# Designing a minibinder for a Pseudomonas antibiotic biosynthesis monooxygenase

Target sequence: MTESPSEAGFSQSLEILVSPSSVSALVQALRNRVEQLTSHHPGFVSASLRVSEHQSAVLLELYWLSRMASENALAHPKEGELDLFQLGRDFQAQPMIFRTFIMYAEVRAQC

Starting binder sequence: MSEREEYRAEYEELLENIGLAGKMSEKAYEEALEVFIERKKEGFPLMSIALAVSQVYDEVKAAE

Predicted complex (target, then binder):
Amino acid sequence: MTESPSEAGFSQSLEILVSPSSVSALVQALRNRVEQLTSHHPGFVSASLRVSEHQSAVLLELYWLSRMASENALAHPKEGELDLFQLGRDFQAQPMIFRTFIMYAEVRAQC
Amino acid sequence: MSEREEYRAEYEELLENIGLAGKMSEKAYEEALEVFIERKKEGFPLMSIALAVSQVYDEVKAAE
């Protein structure tokens, strides 16, 4: 079964502003961390990783079944799952903006 | 510098990263600082602490 009913009740976004020369390496580090570690936490639903059109910002979005699932994952990182603020600092990010969201409504393409 | 003052500097940086700098009532600011200090002493990762601080802010704001 490739899709379920909308499952993600809670999401996190981290926007990381870095120099354009750092974007490719940051994206690779974030992608590897999510694919190999973060995605294996109970309650993980999906993630997206986006780069701004002017390549000055990376946006990581993490989708979880619930706030509790995300809290447990962040409180109990897997071995090698670096704190995302620390990872951003390692790339000299300034600023980093972290926000959380609760699912309110989902509208899909019609027809 | 006191232990609390050292924690306060780290806490204020966290507030900037979560968009709450300058947006908290004195009550919310101090209550979330206590949670920050407690969780830092217990060794929680910063992103975990960010969620806890945000939740305190939301709860205090909702009670006002």

The site on this monooxygenase combines helices, strands and a loop. It presents nonpolar side chains such as Leu74, Phe85 and Phe98 alongside charged ones such as Glu71, Asp83 and Arg89. The 64-residue binder meets it mainly with its first and third helices.

All structures and binding changes here are computed predictions, not measurements. Each trial mutates the baseline, the best design so far. Mutations always refer to the binder.

## The third helix and its neighbours

Problem 1. What does Leu51Glu, in the third helix, do to binding?

Solution. Predicted binding is much weaker. Binder Leu51 lies against target Glu71, Leu74 and Phe98, whereas the mutant cannot be placed reliably. A carboxylate probably suits neither the nonpolar neighbours nor the negative charge of Glu71.

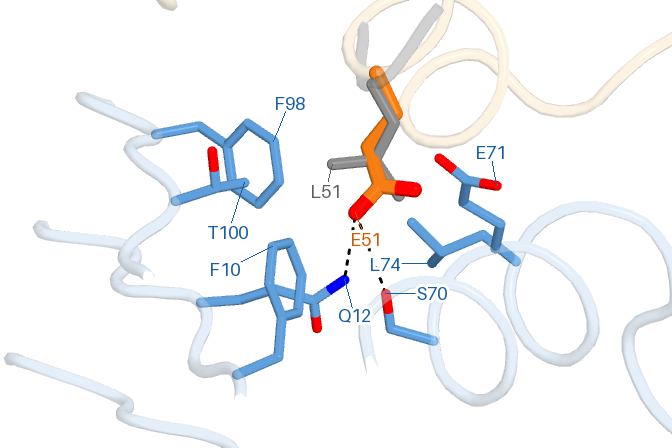
Leu51Glu near target Glu71, Leu74 and Phe98, with the old side chain gray, the new one orange and target residues blue. Here and below, any dashes link polar atoms that lie close in one sampled model; the text goes by what most predictions agree on, which may be fewer bonds.

Problem 2. How does Glu16Arg, in the first helix, fare?

Solution. Predicted binding is essentially unchanged, and the baseline stays. Both side chains only graze target Ile97, so reversing the charge probably has little to act on.

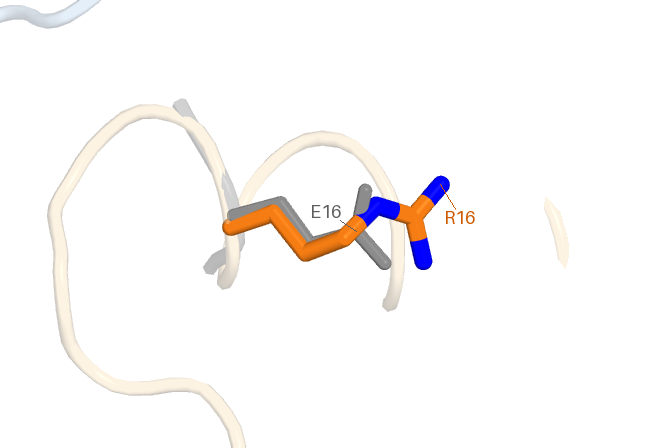
Glu16Arg, with no target residue close enough to be drawn.

Problem 3. What follows from Glu13Ala in the first helix with Leu46Lys in the third?

Solution. The pair is expected to make little difference. Ala13 gives up the salt bridge to target Arg89. Lys46 keeps the backbone hydrogen bond to target Asp83 and gains contact with Phe85, but brings a positive charge near Arg89. The salt bridge seems dispensable, although opposing effects could be cancelling.

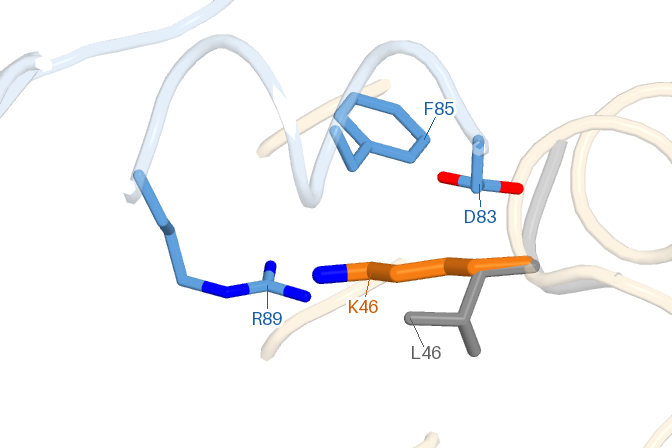
Leu46Lys beside target Asp83, Phe85 and Arg89.

Problem 4. What happens with Leu46Ile and Leu51Val, both in the third helix?

Solution. Together they are predicted to impair binding. The shorter Val51 still reaches target Phe98 but loses Glu71 and Leu74. Ile46 touches target Asp83, but the backbone hydrogen bonds from binder positions 46 and 47 to that residue disappear. Both new side chains branch close to the backbone, which can be awkward in a helix, and either could be responsible.

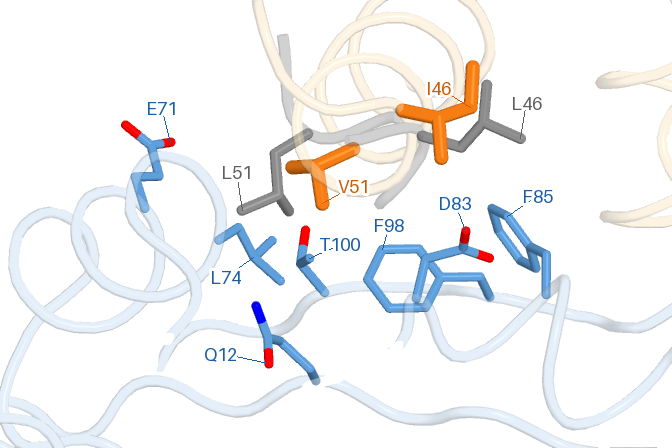
Leu51Val and Leu46Ile with target Glu71, Leu74, Asp83 and Phe98.

Problem 5. How does Asn17Asp, in the first helix, combine with Leu51Met?

Solution. Predicted binding is weaker. In the baseline, binder Asn17 rests against target Phe85 and forms a backbone-to-backbone hydrogen bond with Phe98. The mutant's position is uncertain, so no new contacts can be read. Placing a charge beside Phe85 or reshaping position 51 could each carry a cost.

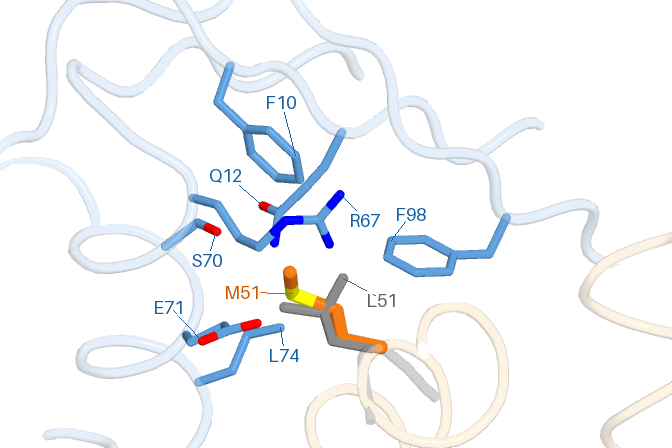
Leu51Met among target Glu71, Leu74 and Phe98.

Problem 6. What is the effect of Leu46Asp alone?

Solution. Predicted binding stays about level. Asp46 retains the backbone bond to target Asp83, touches Phe85 and forms a salt bridge with Arg89. However, it also sits near the like charge of Asp83, and binder Leu14 loses contact with Phe85. These gains and losses may balance.

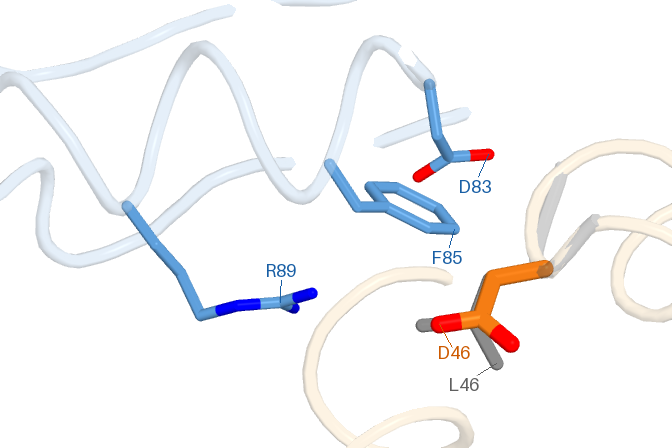
Leu46Asp beside target Asp83, Phe85 and Arg89.

Problem 7. What comes of Leu51Gly?

Solution. It is expected to hurt binding badly, and no dependable arrangement of the complex emerges. Glycine removes the side chain that spans target Glu71, Leu74 and Phe98, and may loosen the helix too. Alongside Leu51Glu, this suggests a need for nonpolar bulk here.

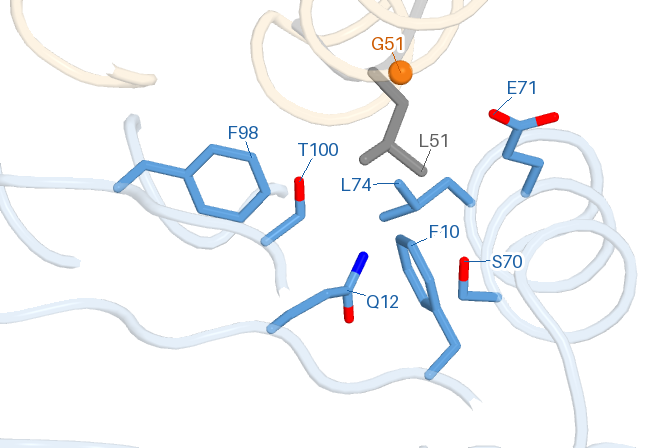
Leu51Gly near target Glu71, Leu74 and Phe98.

Problem 8. How do Met47Glu and Leu51Ala, a helical turn apart, affect binding?

Solution. Predicted binding is far weaker, with no trustworthy placement of the binder. Binder Met47 normally nestles among target Leu74, Leu84, Phe85 and Phe98, while its backbone bonds to Asp83. Glutamate would bury a charge there, and alanine would leave a gap at position 51. Their separate costs are unknown.

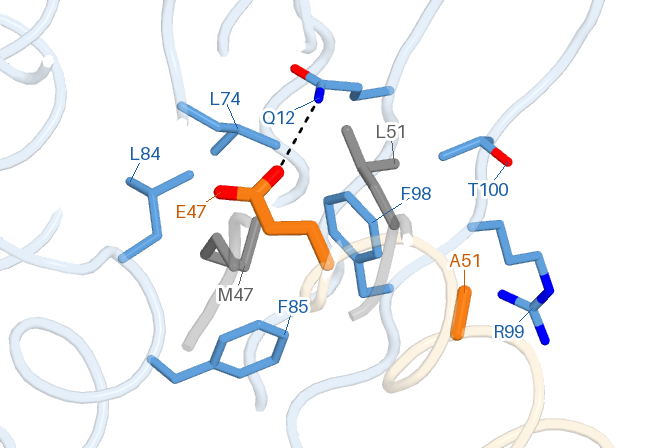
Met47Glu and Leu51Ala with target Leu74, Leu84, Phe85 and Phe98.

## The end of the first helix

Problem 9. What results from Asn17Arg with Pro45Gly, in the loop before the third helix?

Solution. The pair is predicted to impair binding severely, and the model cannot settle on a complex. Arginine puts a long, charged side chain where asparagine meets target Phe85. Glycine removes the proline ring that touches target Pro77 and probably makes the loop more flexible. Either change might unseat the binder.

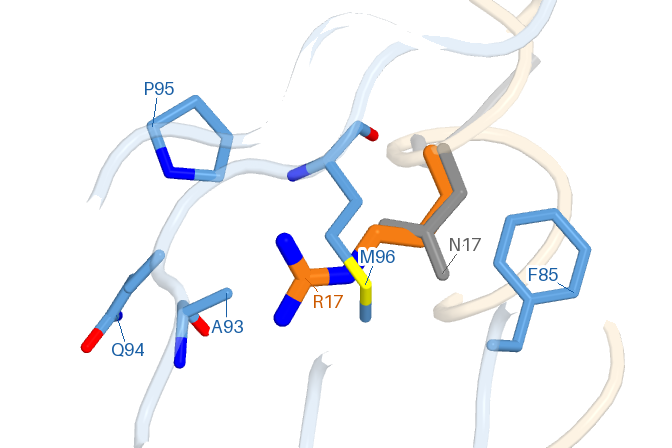
Asn17Arg laid onto the baseline's pose, near target Phe85, Pro95 and Met96.

Problem 10. What does Asn17Ile do?

Solution. Predicted binding is stronger, and this design becomes the baseline. Ile17 keeps the contact with target Phe85 and the backbone bond to Phe98, while adding side-chain packing against Met96 and Phe98. A hydrocarbon side chain probably matches these nonpolar surroundings better than an amide does.

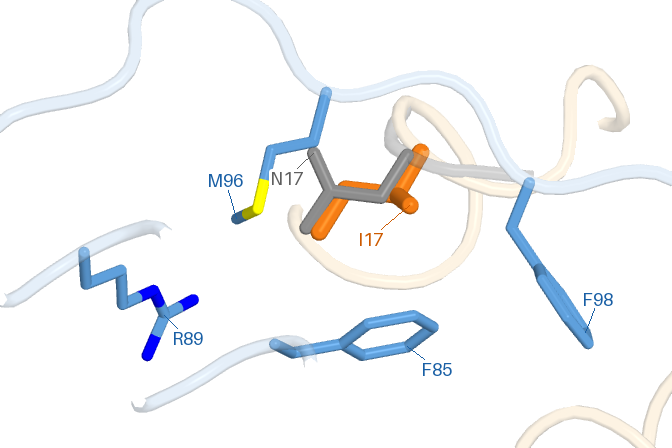
Asn17Ile among target Phe85, Arg89, Met96 and Phe98.

Problem 11. What about Glu13Asp with Gln55Ala, in the third helix?

Solution. The pair is expected to help, and both mutations join the baseline. The shorter Asp13 loses the salt bridge and only brushes target Arg89. Binder Gln55 grazes target Arg67 and Glu71, while Ala55 grazes just Arg67. The contacts do not explain the gain, and neither mutation can be credited alone.

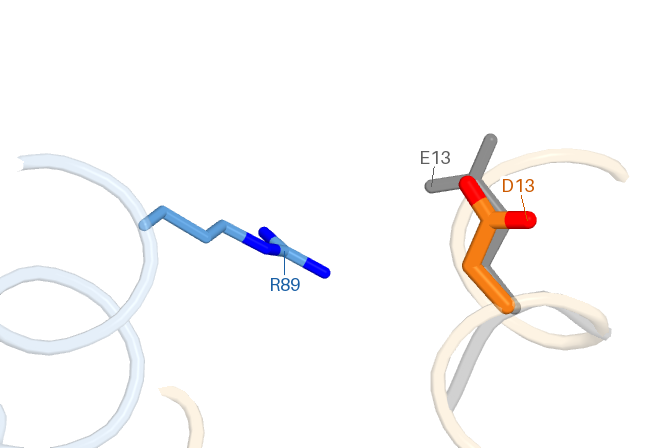
Glu13Asp beside target Arg89.

Problem 12. How does the binder respond to Ile17Arg?

Solution. Predicted binding is much weaker. Arg17 still touches target Phe85 but loses the packing against Met96 and Phe98, along with backbone bonds to Phe98 and Arg99. Its charge also approaches target Arg89, so repulsion probably compounds the lost fit.

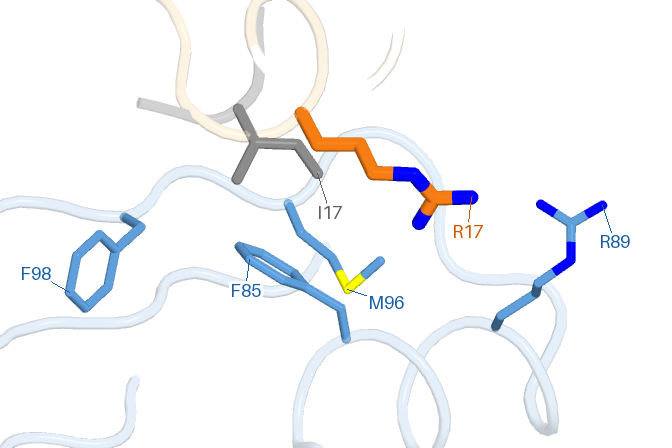
Ile17Arg among target Phe85, Arg89, Met96 and Phe98.

## The loops and the start of the third helix

Problem 13. What happens when Met47Tyr accompanies Ser48Leu?

Solution. The combination is expected to hurt greatly, and the binder's placement becomes unreliable. Tyrosine brings a rigid ring and a hydroxyl into the nonpolar hollow that methionine occupies. Leucine adds bulk where binder Ser48 already meets target Leu74. Crowding at either position is plausible.

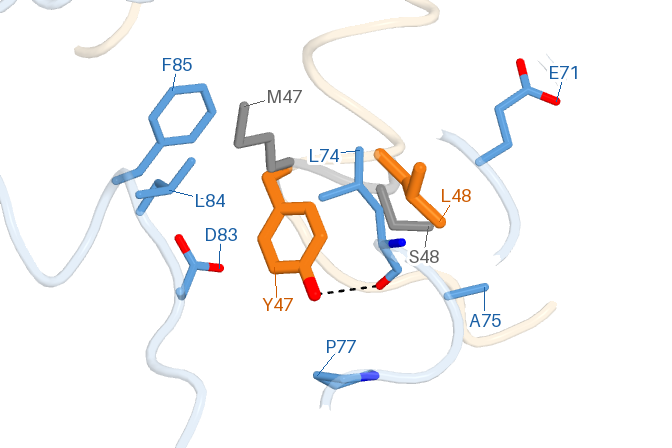
Met47Tyr and Ser48Leu near target Leu74, Ala75, Leu84 and Phe85.

Problem 14. How do the loop mutations Gly19Gln and Pro45Tyr fare together?

Solution. They are predicted to improve binding, and both enter the baseline. Where glycine only skims target Arg99, Gln19 hydrogen-bonds to it and lies against Ile97, although binder Ile17 loses its own bond to Arg99. Tyr45 keeps proline's contacts with target Pro77 and Asp83, extends to Glu81 and Leu82, and hydrogen-bonds to the Glu81 backbone. Both larger side chains reach additional surface, so either or both may contribute.

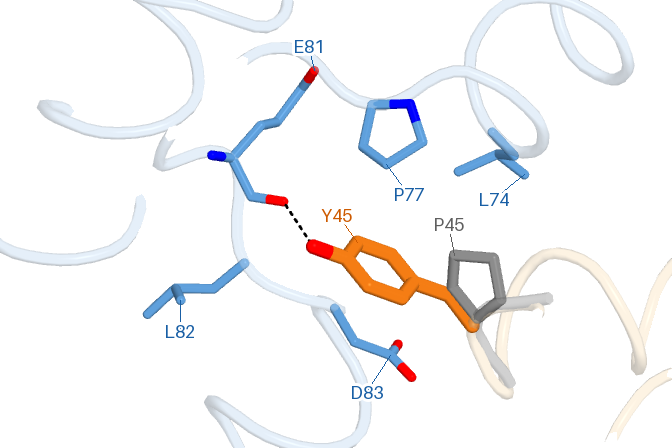
Pro45Tyr against target Pro77, Glu81, Leu82 and Asp83.

Problem 15. What is the effect of Tyr45Leu?

Solution. Predicted binding is far weaker. Leu45 retains target Pro77 and Asp83 but loses Glu81, Leu82 and the hydrogen bond. Nonpolar character alone seems insufficient, and tyrosine's reach and hydroxyl probably matter. This supports Tyr45 without revealing what Gln19 contributes.

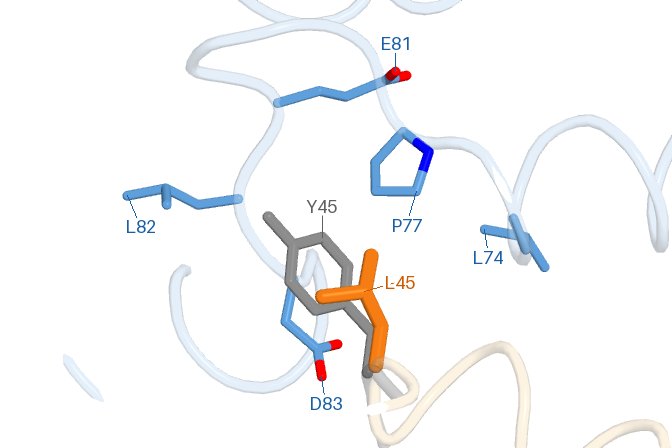
Tyr45Leu against target Pro77, Glu81, Leu82 and Asp83.

## Around target Phe85 and Leu74

Problem 16. What follows from Ile17Met with Ser48Asn?

Solution. The pair is expected to hurt binding. Like isoleucine, Met17 touches target Phe85 and Met96 and keeps the backbone bond to Phe98. Like serine, Asn48 meets target Leu74. These preserved contacts leave the decline unexplained.

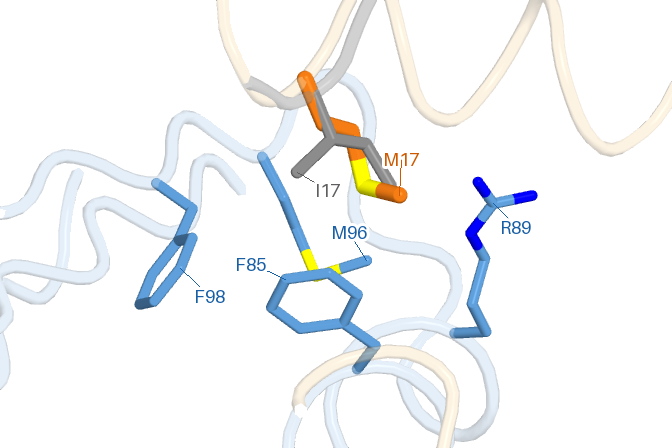
Ile17Met among target Phe85, Arg89, Met96 and Phe98.

Problem 17. How do Leu14Phe, in the first helix, and Leu46Phe perform?

Solution. Predicted binding is weaker. Phe14 loses leucine's contact with target Phe85, while Phe46 keeps both its Phe85 contact and its backbone bond to Asp83. Binder Met47 and Ala50 also lose Phe85. The rings may shift the binder away from this residue, a loss that new contacts elsewhere, including a hydrogen bond from binder Ser54 to target Arg67, apparently cannot offset.

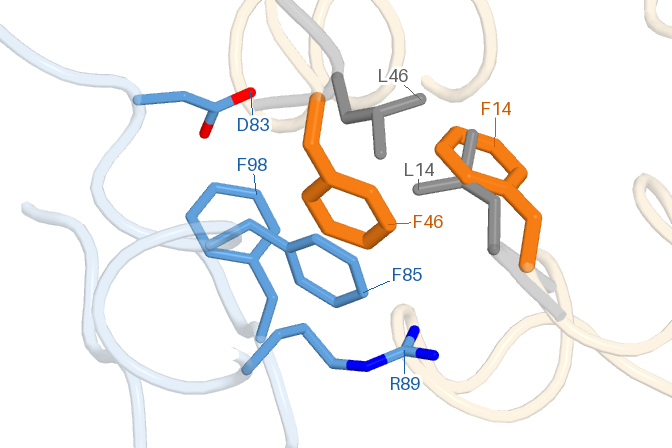
Leu46Phe and Leu14Phe near target Asp83, Phe85, Arg89 and Phe98.

Problem 18. What comes of Phe44Ile, in the loop, with Met47Phe?

Solution. These are predicted to impair binding greatly. Ile44 loses phenylalanine's contact with target Ala75. Phe47 keeps methionine's contacts and also reaches target Gln12 and Leu62, so touching more residues is no guarantee of a better design. The ring may fit with strain, or the loss at position 44 may dominate.

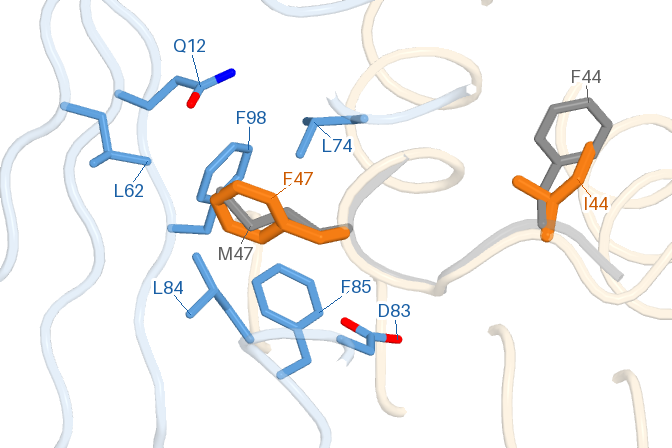
Met47Phe and Phe44Ile, with target Gln12, Leu62, Leu74, Phe85 and Phe98.

Problem 19. What does Ser48Gly do?

Solution. Predicted binding is weaker. Binder Ser48 sits against target Leu74, which glycine scarcely reaches. The lost packing and a more flexible helix could both contribute.

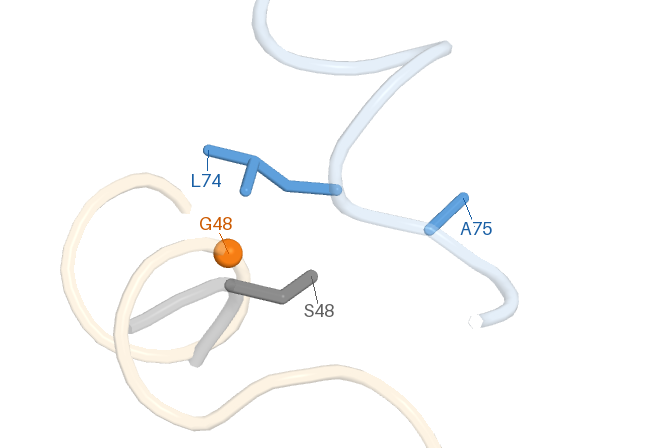
Ser48Gly beside target Leu74 and Ala75.

## What this target wants

The best design comes from trial 14 and carries Glu13Asp, Asn17Ile, Gly19Gln, Pro45Tyr and Gln55Ala. Its predicted binding is much stronger than the starting binder's, and its interface is modelled with confidence.

Final binder sequence: MSEREEYRAEYEDLLEIIQLAGKMSEKAYEEALEVFIERKKEGFYLMSIALAVSAVYDEVKAAE

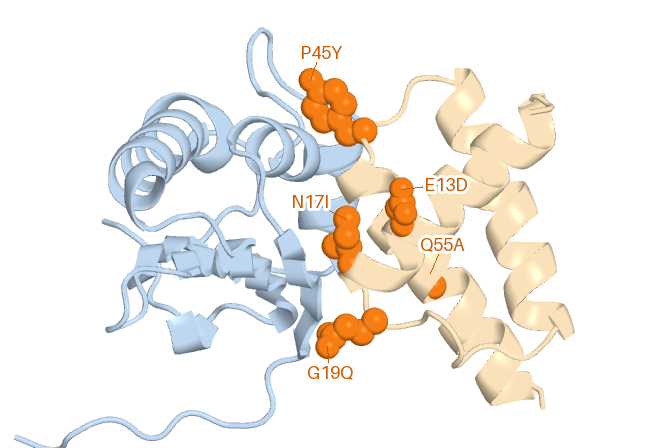
The final complex, with the target pale blue, the binder pale orange and side chains that differ from the start as orange spheres.

The predictions favor a nonpolar centre, with binder Leu14, Ile17, Ile18, Met47, Ala50 and Leu51 covering target Leu74, Leu84, Phe85, Met96 and Phe98. The clearest preferences are isoleucine at 17 and leucine at 51. Methionine at 47 is the safest choice, though its replacements all come paired with other mutations.

Around that centre, they favor tyrosine at binder position 45 to reach the target's Glu81 backbone, and small serine at 48 against Leu74. The best design also uses Phe44 against target Ala75 and Gln19 against Ile97 and Arg99, and it keeps backbone hydrogen bonds to target Asp83 and Phe98. Binder positions 16 and 46 appear tolerant of charge, and a salt bridge to target Arg89 appears optional.

The predictions argue against arginine at binder position 17, glutamate at 51, leucine at 45 and glycine at 48 or 51. With less certainty, they also discourage charge at 47 and aromatic rings at 14 or 47.